The target was a bacterial guanylate kinase.

Target sequence: MSGQLYVITGPSGVGKSTIIGRLRKEVPGLGYSVSHTSRKPRKKEADGINYHFVDRETFEKMIGEKAFVEWAEVYHDLYGTSFSSLQSQTDQGLDVVMDLDSQGARNIKRSFQDSVSIYILPPSLQELEKRLRGRASDDEAKIKARLEKARKEIENCVDYDHIIFNESLDKTLEEVASIILSERSRRSRRLPMVEKTFKISFSS

Starting nanobody (both chains numbered sequentially, without an antibody scheme): QVQLVESGGGLVQPRGSLRLSCAASGFISDFQFVSWYRQAPGKEREMVSTIYLDDGETNYSDSVKGRFTISRDNAKNTVYLHMNSLKPEDTAVYYCNAYRPGAHPWGQGTQVTVSS

A model of the two together, with the target as the first chain:
């Protein structure tokens, strides 16, 4: 009985971080992955809790072994999300929701074929442009470049299990939560509960 | 992806002050840390300051320690860099960067120019 991985992707400016932040507060049974890092722990930090602290050589070996869904170098330190950290959460029966780019989403699907991928779109190109302009004033050339990049990213939606137009935050949250609840009711997830509740044994 | 947008750059006199803002499109508190970097023409990008969002601990490069202050406002989803006693060598494009699992966005940068 394993939990489910969910990957949420979408173009820049669609508001995925807000959506995921709200999901973590409002949907029970969501786990999190403990990242790996090559930096030393700060005094208040503990291995296996805040991060898996490894030296740079070990981290680079893990990169070569393709152990990470995603990793980044941030000012001489390495940070990454390992496939094993995700597996440990789902082995406990927890669902995990991740905000990944298209490459990270492909990496998850390759390793976890049953994972659920969700692409979140703005409701229109005009709304996408409005969000990319945001509260900070950028010149028109920067905005045009961001918009063209976002349009190219949207082409990736054909590879996803679900596509959601983000017309309002509350409705998008309802749609994502509905996908999660639907997956939790699948036969493979629920048969162990049937066996326990009704004292039935389904033969292997 | 989360979008970070810097603002507050500009032209300033030596020994003057500026406040840079890094606004996030999502919840800034979802990140583990936020950093300011800078890059002068022809030079490598260098760290300026970091704030760890779990406990508010801050870190500064030696070149700015005592002159710059990093701070956050969770309600506004913004991290600030307060720059005082500015010198011509502080002239650079300033970038903010944040990290959490699955997201390590960079801003587009804001120019700070300290006249000589």
């Amino acid at each position: 009985m394993s939990g489910q991985l969910y990957v949420i992707t979408g173009p820049s400016g669609v508001g995925k971080s807000t959506i995921i932040g709200r999901l973590r507060k409002e949907v029970p049974g969501l786990g999190y992955s403990v990242s790996h890092t090559s930096r030393k722990p700060r005094k208040k930090e503990a291995d296996g809790i805040n991060y898996h602290f490894v030296d740079r050589e070990t981290f680079e070996k893990m990169i070569g072994e393709k152990a990470f869904v995603e990793w980044a170098e941030v000012y001489h330190d390495l940070y990454g999300t390992s496939f094993s950290s995700l597996q440990s959460q789902t082995d406990q029966g927890l669902d995990v929701v991740m905000d990944l780019d298209s490459q990270g989403a492909r990496n998850i699907k390759r390793s976890f074929q049953d994972s659920v991928s969700i692409y979140i779109l703005p409701p229109s190109l005009q709304e996408l442009e409005k969000r990319l302009r945001g509260r900070a004033s950028d010149d028109e050339a920067k905005i045009k470049a961001r918009l063209e990049k976002a349009r190219k990213e949207i082409e990736n939606c054909v590879d996803y299990d679900h596509i959601i137009f983000n017309e309002s935050l509350d409705k998008t949250l309802e749609e994502v939560a509905s996908i999660i609840l639907s997956e939790r009711s699948r036969r493979s997830r629920r048969l162990p509960m049937v066996e326990k509740t009704f004292k039935i044994s389904f033969s292997s | 992806q989360v979008q970070l947008v810097e603002s507050g750059g500009g032209l300033v006199q030596p020994r003057g002050s500026l406040r840079l803002s890094c606004a996030a499109s999502g919840f800034i508190s979802d990140f583990q840390f936020v950093s300011w970097y800078r890059q002068a023409p022809g030079k490598e990008r260098e760290m300026v300051s970091t704030i760890y969002l779990d406990d508010g601990e801050t870190n500064y490069s030696d070149s700015v320690k005592g002159r710059f202050t990093i701070s956050r406002d969770n309600a506004k989803n913004t991290v600030y860099l307060h720059m005082n006693s500015l010198k011509p060598e502080d002239t650079a494009v300033y970038y903010c960067n944040a990290y959490r699992p699955g997201a390590h966005p960079w801003g587009q940068g804001t120019q700070v120019t300290v006249s000589s």

None of these binders was made or tested, so all structures and binding effects are predictions.

The Q32Y/F33R variant was compared with the starting nanobody, and its predicted binding was judged far worse. In CDR1, Q32 had hydrogen-bonded to target Y51, while F33 had rested against target V74 and Y79. The variant could not be placed reliably, so its contacts were unknown. Tyrosine may have been too bulky to replace the amide, or arginine too polar for the hydrophobic patch, but the two effects could not be separated.

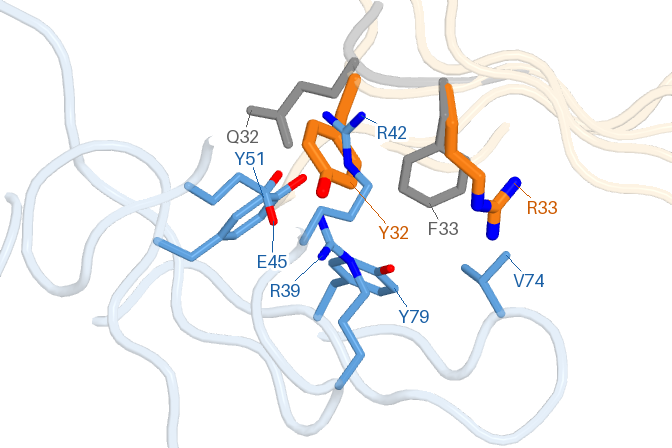
Q32Y and F33R laid onto the earlier pose near target Y51, V74 and Y79, with old side chains gray, new ones orange and target residues blue. Dashes in these pictures mark polar contacts in a single prediction; the description keeps to bonds found in a majority of the models.

What D30N with Y99M produced was much weaker predicted binding. D30 in CDR1 had only grazed target S17, and Y99 in CDR3 had leaned on target Y79. No dependable binding mode emerged. Trading an aromatic ring for a flexible methionine was a plausible cause, although the loss of charge at binder position 30 could also have mattered.

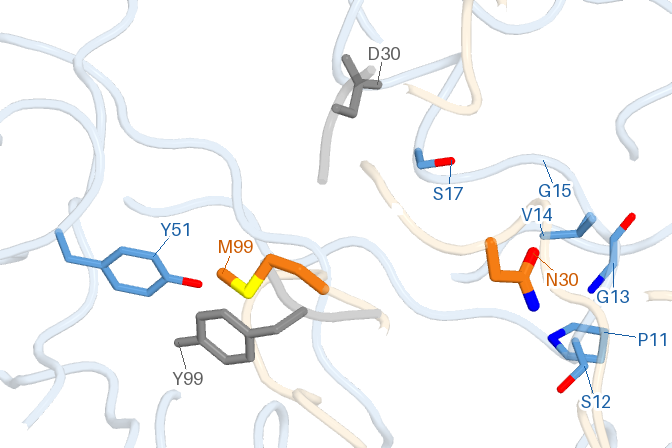
The D30N/Y99M variant, with target S12, S17 and Y51 among the residues drawn.

For R100V, the computed result was much weaker binding. This CDR3 arginine had formed a hydrogen bond to target S17 and a salt bridge with target D99. Valine is short and uncharged and can do neither, which probably explains why the variant found no convincing position on the target.

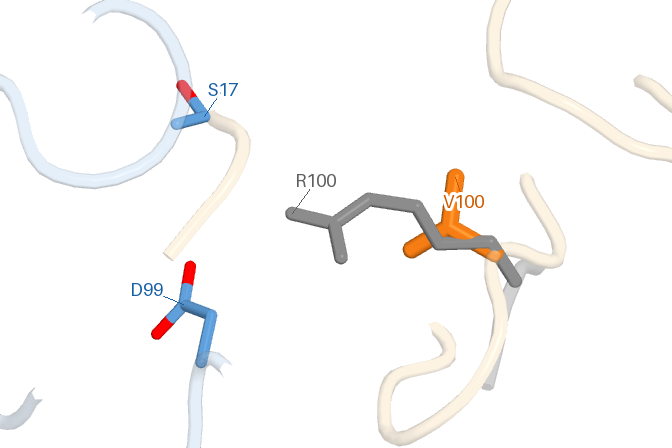
R100V beside target S17 and D99.

The F27Q variant was predicted to bind about as strongly as the parent sequence. F27 in CDR1 had merely brushed target T18, and glutamine did the same. With so little contact, the position apparently had no need for an aromatic ring. The starting nanobody remained the parent sequence.

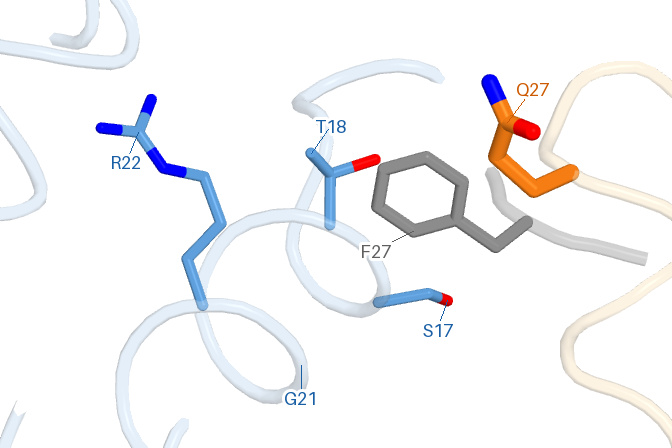
F27Q near target S17, T18 and R22.

The D55Y variant was predicted to engage the target less strongly than the parent sequence did. D55 in CDR2 had made salt bridges with R42 and K44, on a basic loop of the target. The variant's placement was uncertain, but a large neutral ring would be expected to serve that loop less well than a carboxylate.

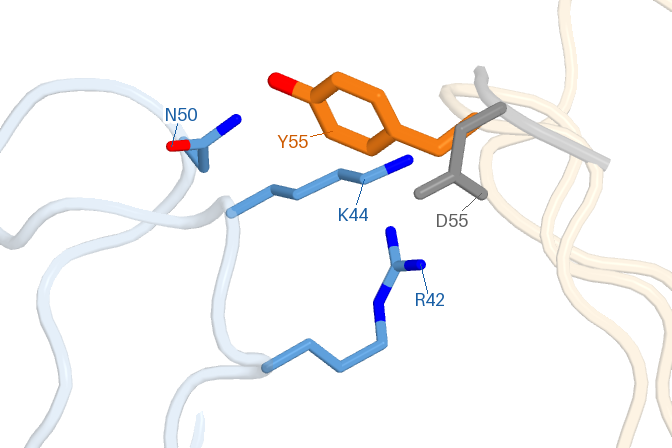
D55Y laid onto the earlier pose, beside target R42, K44 and N50.

E57R was modeled next, and it appeared to impair binding severely. E57, also in CDR2, had formed its own salt bridge with target R42. Reversing the charge presumably turned attraction into repulsion, and the model no longer gave a trustworthy complex.

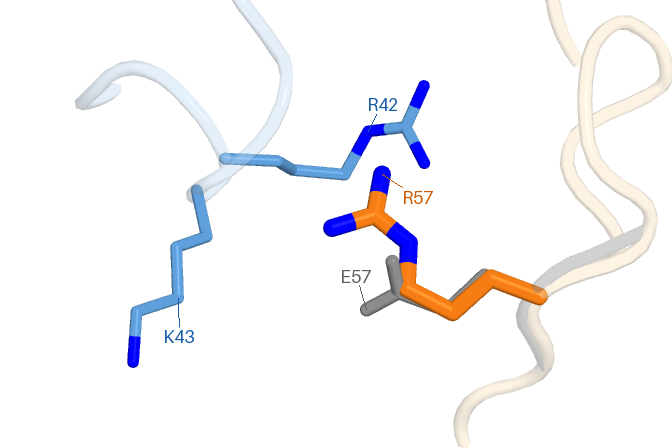
E57R laid onto the earlier pose, beside target R42 and K43.

The F33K variant was judged far worse than the parent sequence in predicted binding. It gave up the phenyl ring that had covered target V74 and Y79, and its docking was unresolved. Lysine, like the arginine tried earlier, carries a charge that is costly to bury against nonpolar groups. Because this mutation came alone, it pointed directly to the importance of F33.

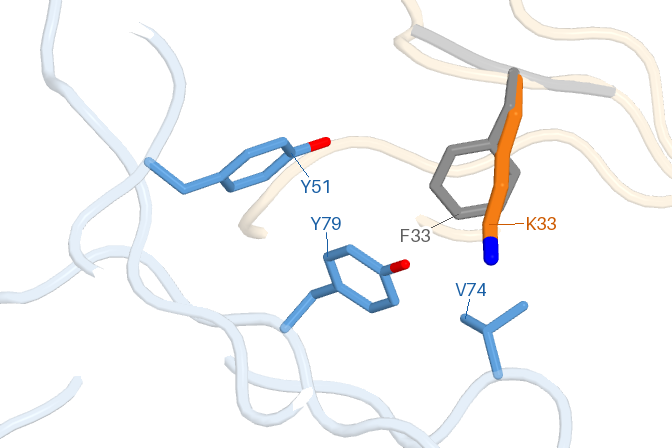
F33K laid onto the earlier pose, near target Y51, V74 and Y79.

Together, D55N and E57L produced much weaker predicted binding. The pair removed the CDR2 charges that had bridged to target R42 and, in the case of D55, to target K44. No reliable arrangement was found. Each mutation's share was unknown, but the result fitted the earlier single mutations in suggesting that this loop needed acidic partners.

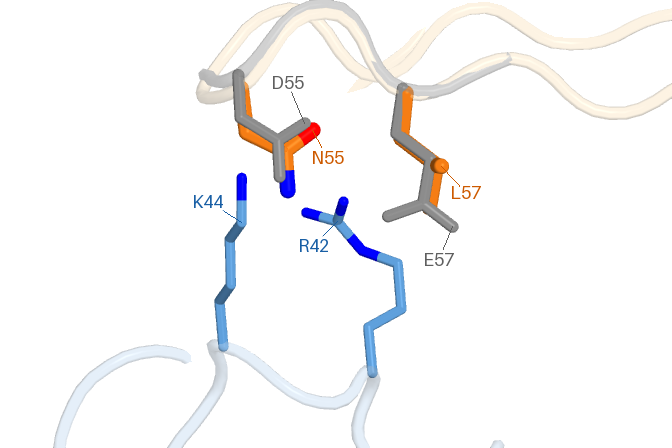
D55N and E57L laid onto the earlier pose, near target R42 and K44.

For F27Y with P101D, the computed binding was much weaker. Both original residues had made only glancing contacts, F27 with target T18 and the CDR3 proline with target S35, E70 and T81. The variant could not be positioned with confidence. Aspartate might have been repelled by target E70, or the loop might have needed proline's rigidity, though a contribution from F27Y could not be excluded.

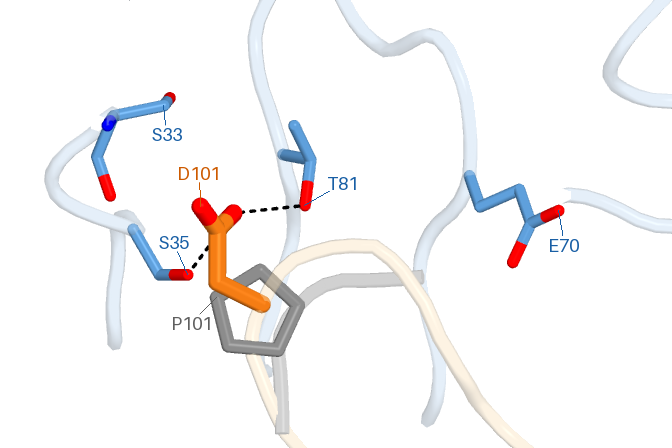
P101D near target S33, S35, E70 and T81.

The Y52K/G102S variant was predicted to bind less strongly than the parent sequence. Y52 in CDR2 had lain against target R42, and the backbone of G102 in CDR3 had hydrogen-bonded to target E70. The new binding mode was unclear. Lysine would bring a positive charge toward the arginine, while serine would add bulk where the backbone approached closely, so either could have been responsible.

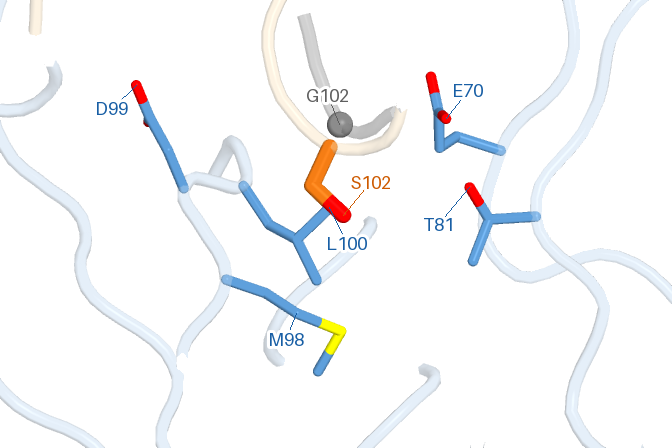
G102S near target E70, T81, D99 and L100.

The Y52N variant was predicted to engage the target far more strongly than the parent sequence did. Where tyrosine had pressed against target R42, asparagine hardly reached it, and the whole nanobody shifted. In the framework, the backbone of Q1 gained a hydrogen bond to target E153, while Q3 and Y37 gained hydrogen bonds to the backbones of target R146 and E73, respectively. Binder Y37 stopped nestling against target Y75, and binder D54 lost its salt bridge with target R42.

The benefit therefore seemed indirect: a smaller, neutral side chain may have let the nanobody settle into a better orientation. Y52N was carried forward in the new parent sequence.

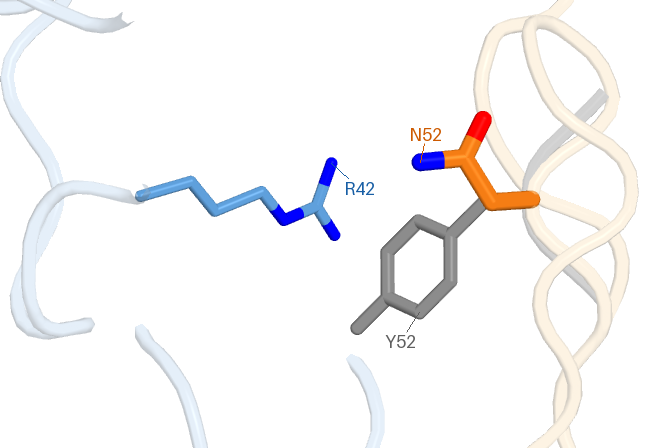
Y52N beside target R42, with the old binder laid onto the new pose.

When G102A was modeled on this background, it appeared to impair binding greatly. Glycine had made a backbone-to-backbone hydrogen bond with target D101. Alanine instead bonded through its backbone to target E70 and sat against target L100, and binder H104 also gained a hydrogen bond to target E70. However, binder Q1, Q3 and S25 lost their hydrogen bonds to target E153, R146 and S12, respectively. Even a methyl group seemed enough to unseat distant framework contacts.

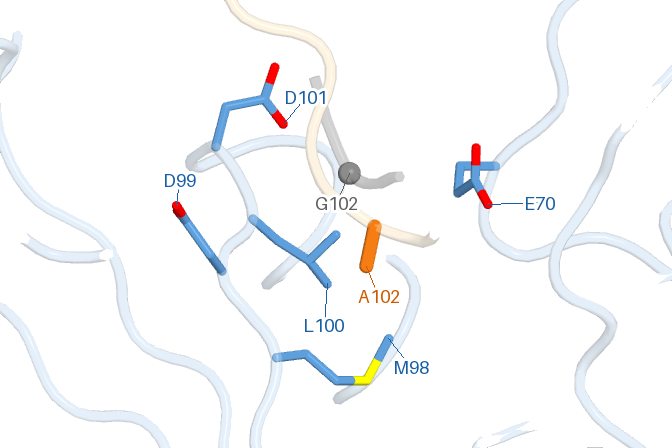
G102A near target E70, L100 and D101.

The F27Q/N59Y variant was compared with the parent sequence, and its predicted binding was judged better. F27 had no consistent contact in the shifted pose, whereas glutamine lightly touched target R135. At CDR2 position 59, both asparagine and tyrosine lay against target Y75. Binder R100 gained close contact with target D99, and binder Y37 lost its hydrogen bond to the backbone of target E73.

A larger aromatic surface against target Y75 was an attractive explanation. Still, N59Y was never tried alone, and the neutral result for F27Q predated the shift, so the credit belonged to the pair. Both joined Y52N in the parent sequence.

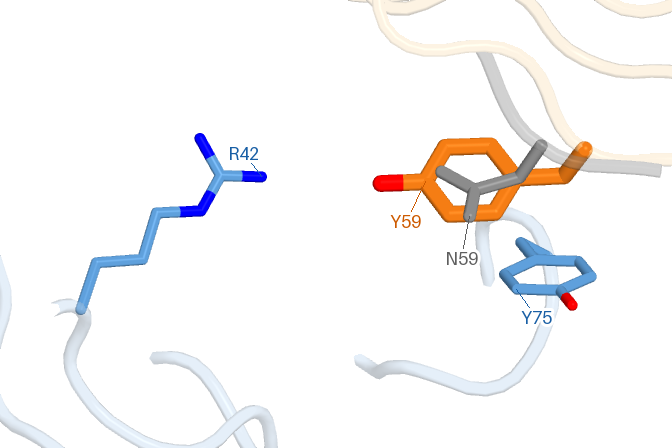
N59Y near target R42 and Y75.

What D30R with Y99H produced was much weaker predicted binding. By now, D30 was hydrogen-bonded to target S17, and Y99 was hydrogen-bonded to target E70 while fitting against target A72, V74 and Y79. The variant had no well-defined docking. Histidine would offer less reach and less nonpolar surface than tyrosine, and arginine would reverse the charge at binder position 30. Once again, these positions had changed together, leaving the cause open.

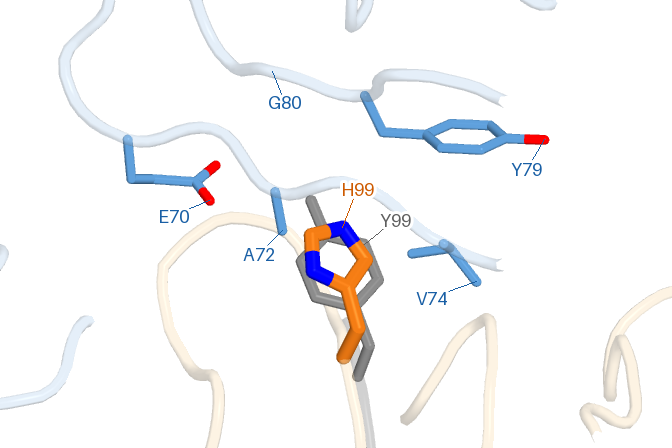
Y99H near target E70, A72, V74 and Y79.

For D30E, the computed binding was essentially unaltered. The longer side chain gave up the hydrogen bond to target S17 and brought its negative charge near target D99. Meanwhile, binder Q1 exchanged a hydrogen bond to target S102 for one from its backbone to target S12. The contacts did not clearly explain why this cost nothing, but the bond from binder position 30 seemed dispensable. The parent sequence kept D30.

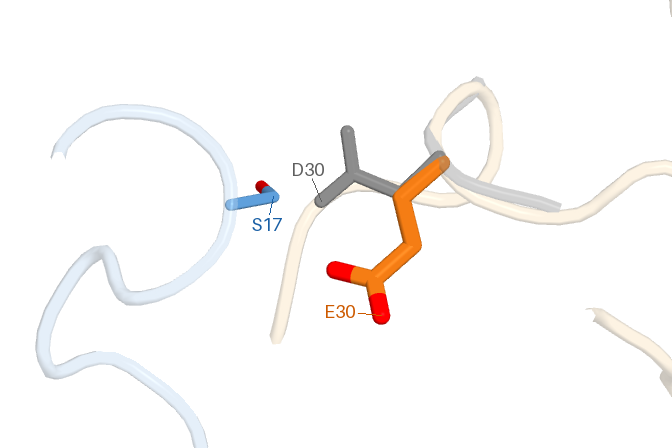
D30E beside target S17.

The T50V/G102A variant was expected to bind far less strongly than the parent sequence. In CDR2, T50 had skimmed target V74 and Y75, and valine made firmer contact with the latter. Alanine kept the backbone hydrogen bond to target E70 and pressed against that residue and target L100, but lost glycine's bond to target D101. Binder H104 again bonded to target E70, while binder Q1 lost its bonds to target S102 and E153, and binder V2 left target S12. The resemblance to G102A alone made alanine the likelier cause.

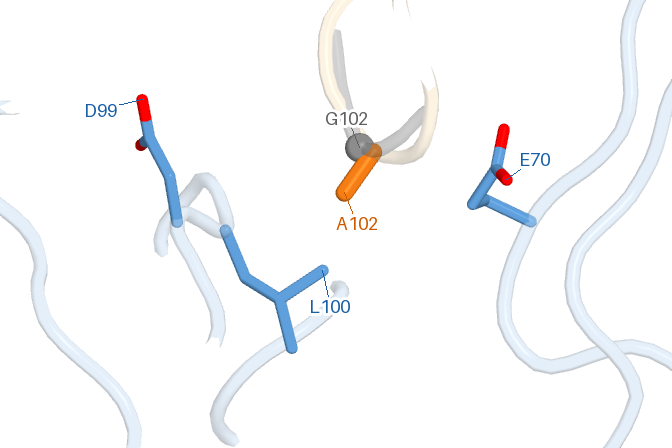
G102A near target E70, D99 and L100.

The R100L variant was predicted to engage the target much less strongly than the parent sequence did. Arginine had lain along target D99, forming a salt bridge with its side chain and a hydrogen bond to its backbone. The leucine variant yielded no credible complex. As with valine, hydrophobic bulk apparently could not substitute for a charged hydrogen-bond donor.

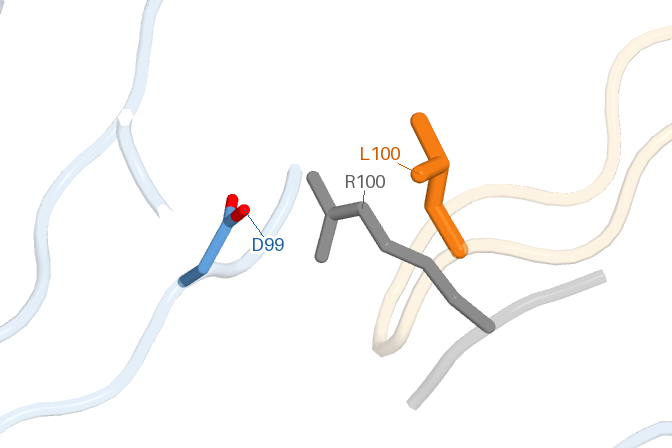
R100L beside target D99.

P101N was modeled, and it appeared to impair binding severely. The proline had only skirted target S35, E70, T81 and D99, and the variant could not be placed reliably. Such faint contacts did not account for the result. Since the variant carrying aspartate here had also fared badly, proline may have been holding CDR3 in shape for its neighbors, R100 and G102.

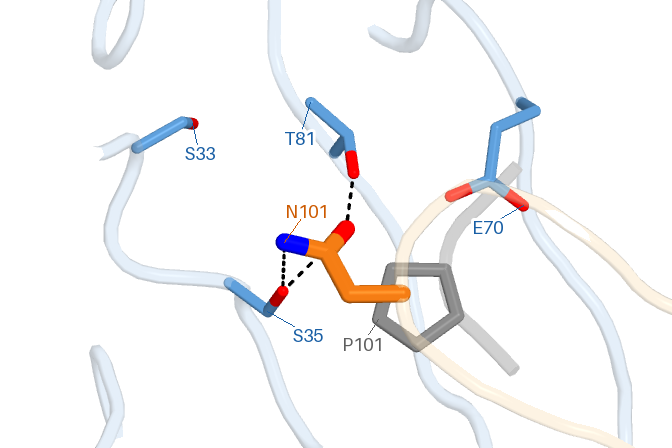
P101N near target S33, S35, E70 and T81.

The best design overall carried F27Q, Y52N and N59Y. Its predicted binding was far better than that of the starting nanobody, although confidence in the modeled interface was only moderate.

Final sequence: QVQLVESGGGLVQPRGSLRLSCAASGQISDFQFVSWYRQAPGKEREMVSTINLDDGETYYSDSVKGRFTISRDNAKNTVYLHMNSLKPEDTAVYYCNAYRPGAHPWGQGTQVTVSS

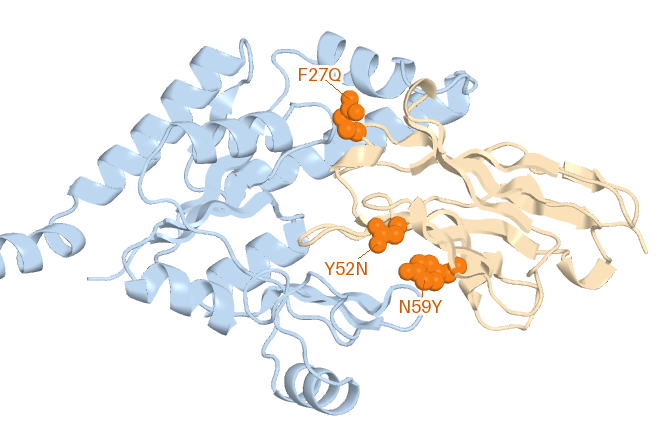
The final complex, with the target pale blue, the binder pale orange and the side chains that differ from the start as orange spheres.

For this target, the predictions favored keeping CDR3 intact: R100 to pair with target D99, P101 probably to shape the loop, and G102 to bring the backbone close to target E70 and D101. They favored aromatic residues over the patch formed by target A72, V74, Y75 and Y79, with direct evidence for binder F33 and only paired mutations supporting Y99 and Y59. Binder Q32 kept its hydrogen bond to target Y51, but was never varied alone.

In CDR2, the models preferred acidic side chains at 55 and 57 facing target R42, and a small, neutral asparagine at 52. The resulting pose let the binder's N-terminus and residues 24 to 26 reach target S12, R135, R146 and E153. Binder positions 27 and 30 tolerated glutamine and glutamate, respectively. The predictions argued against positive charge at binder positions 33 and 57, removing the CDR2 salt bridges, aliphatic replacements for R100, replacing P101, and adding even a small side chain at 102.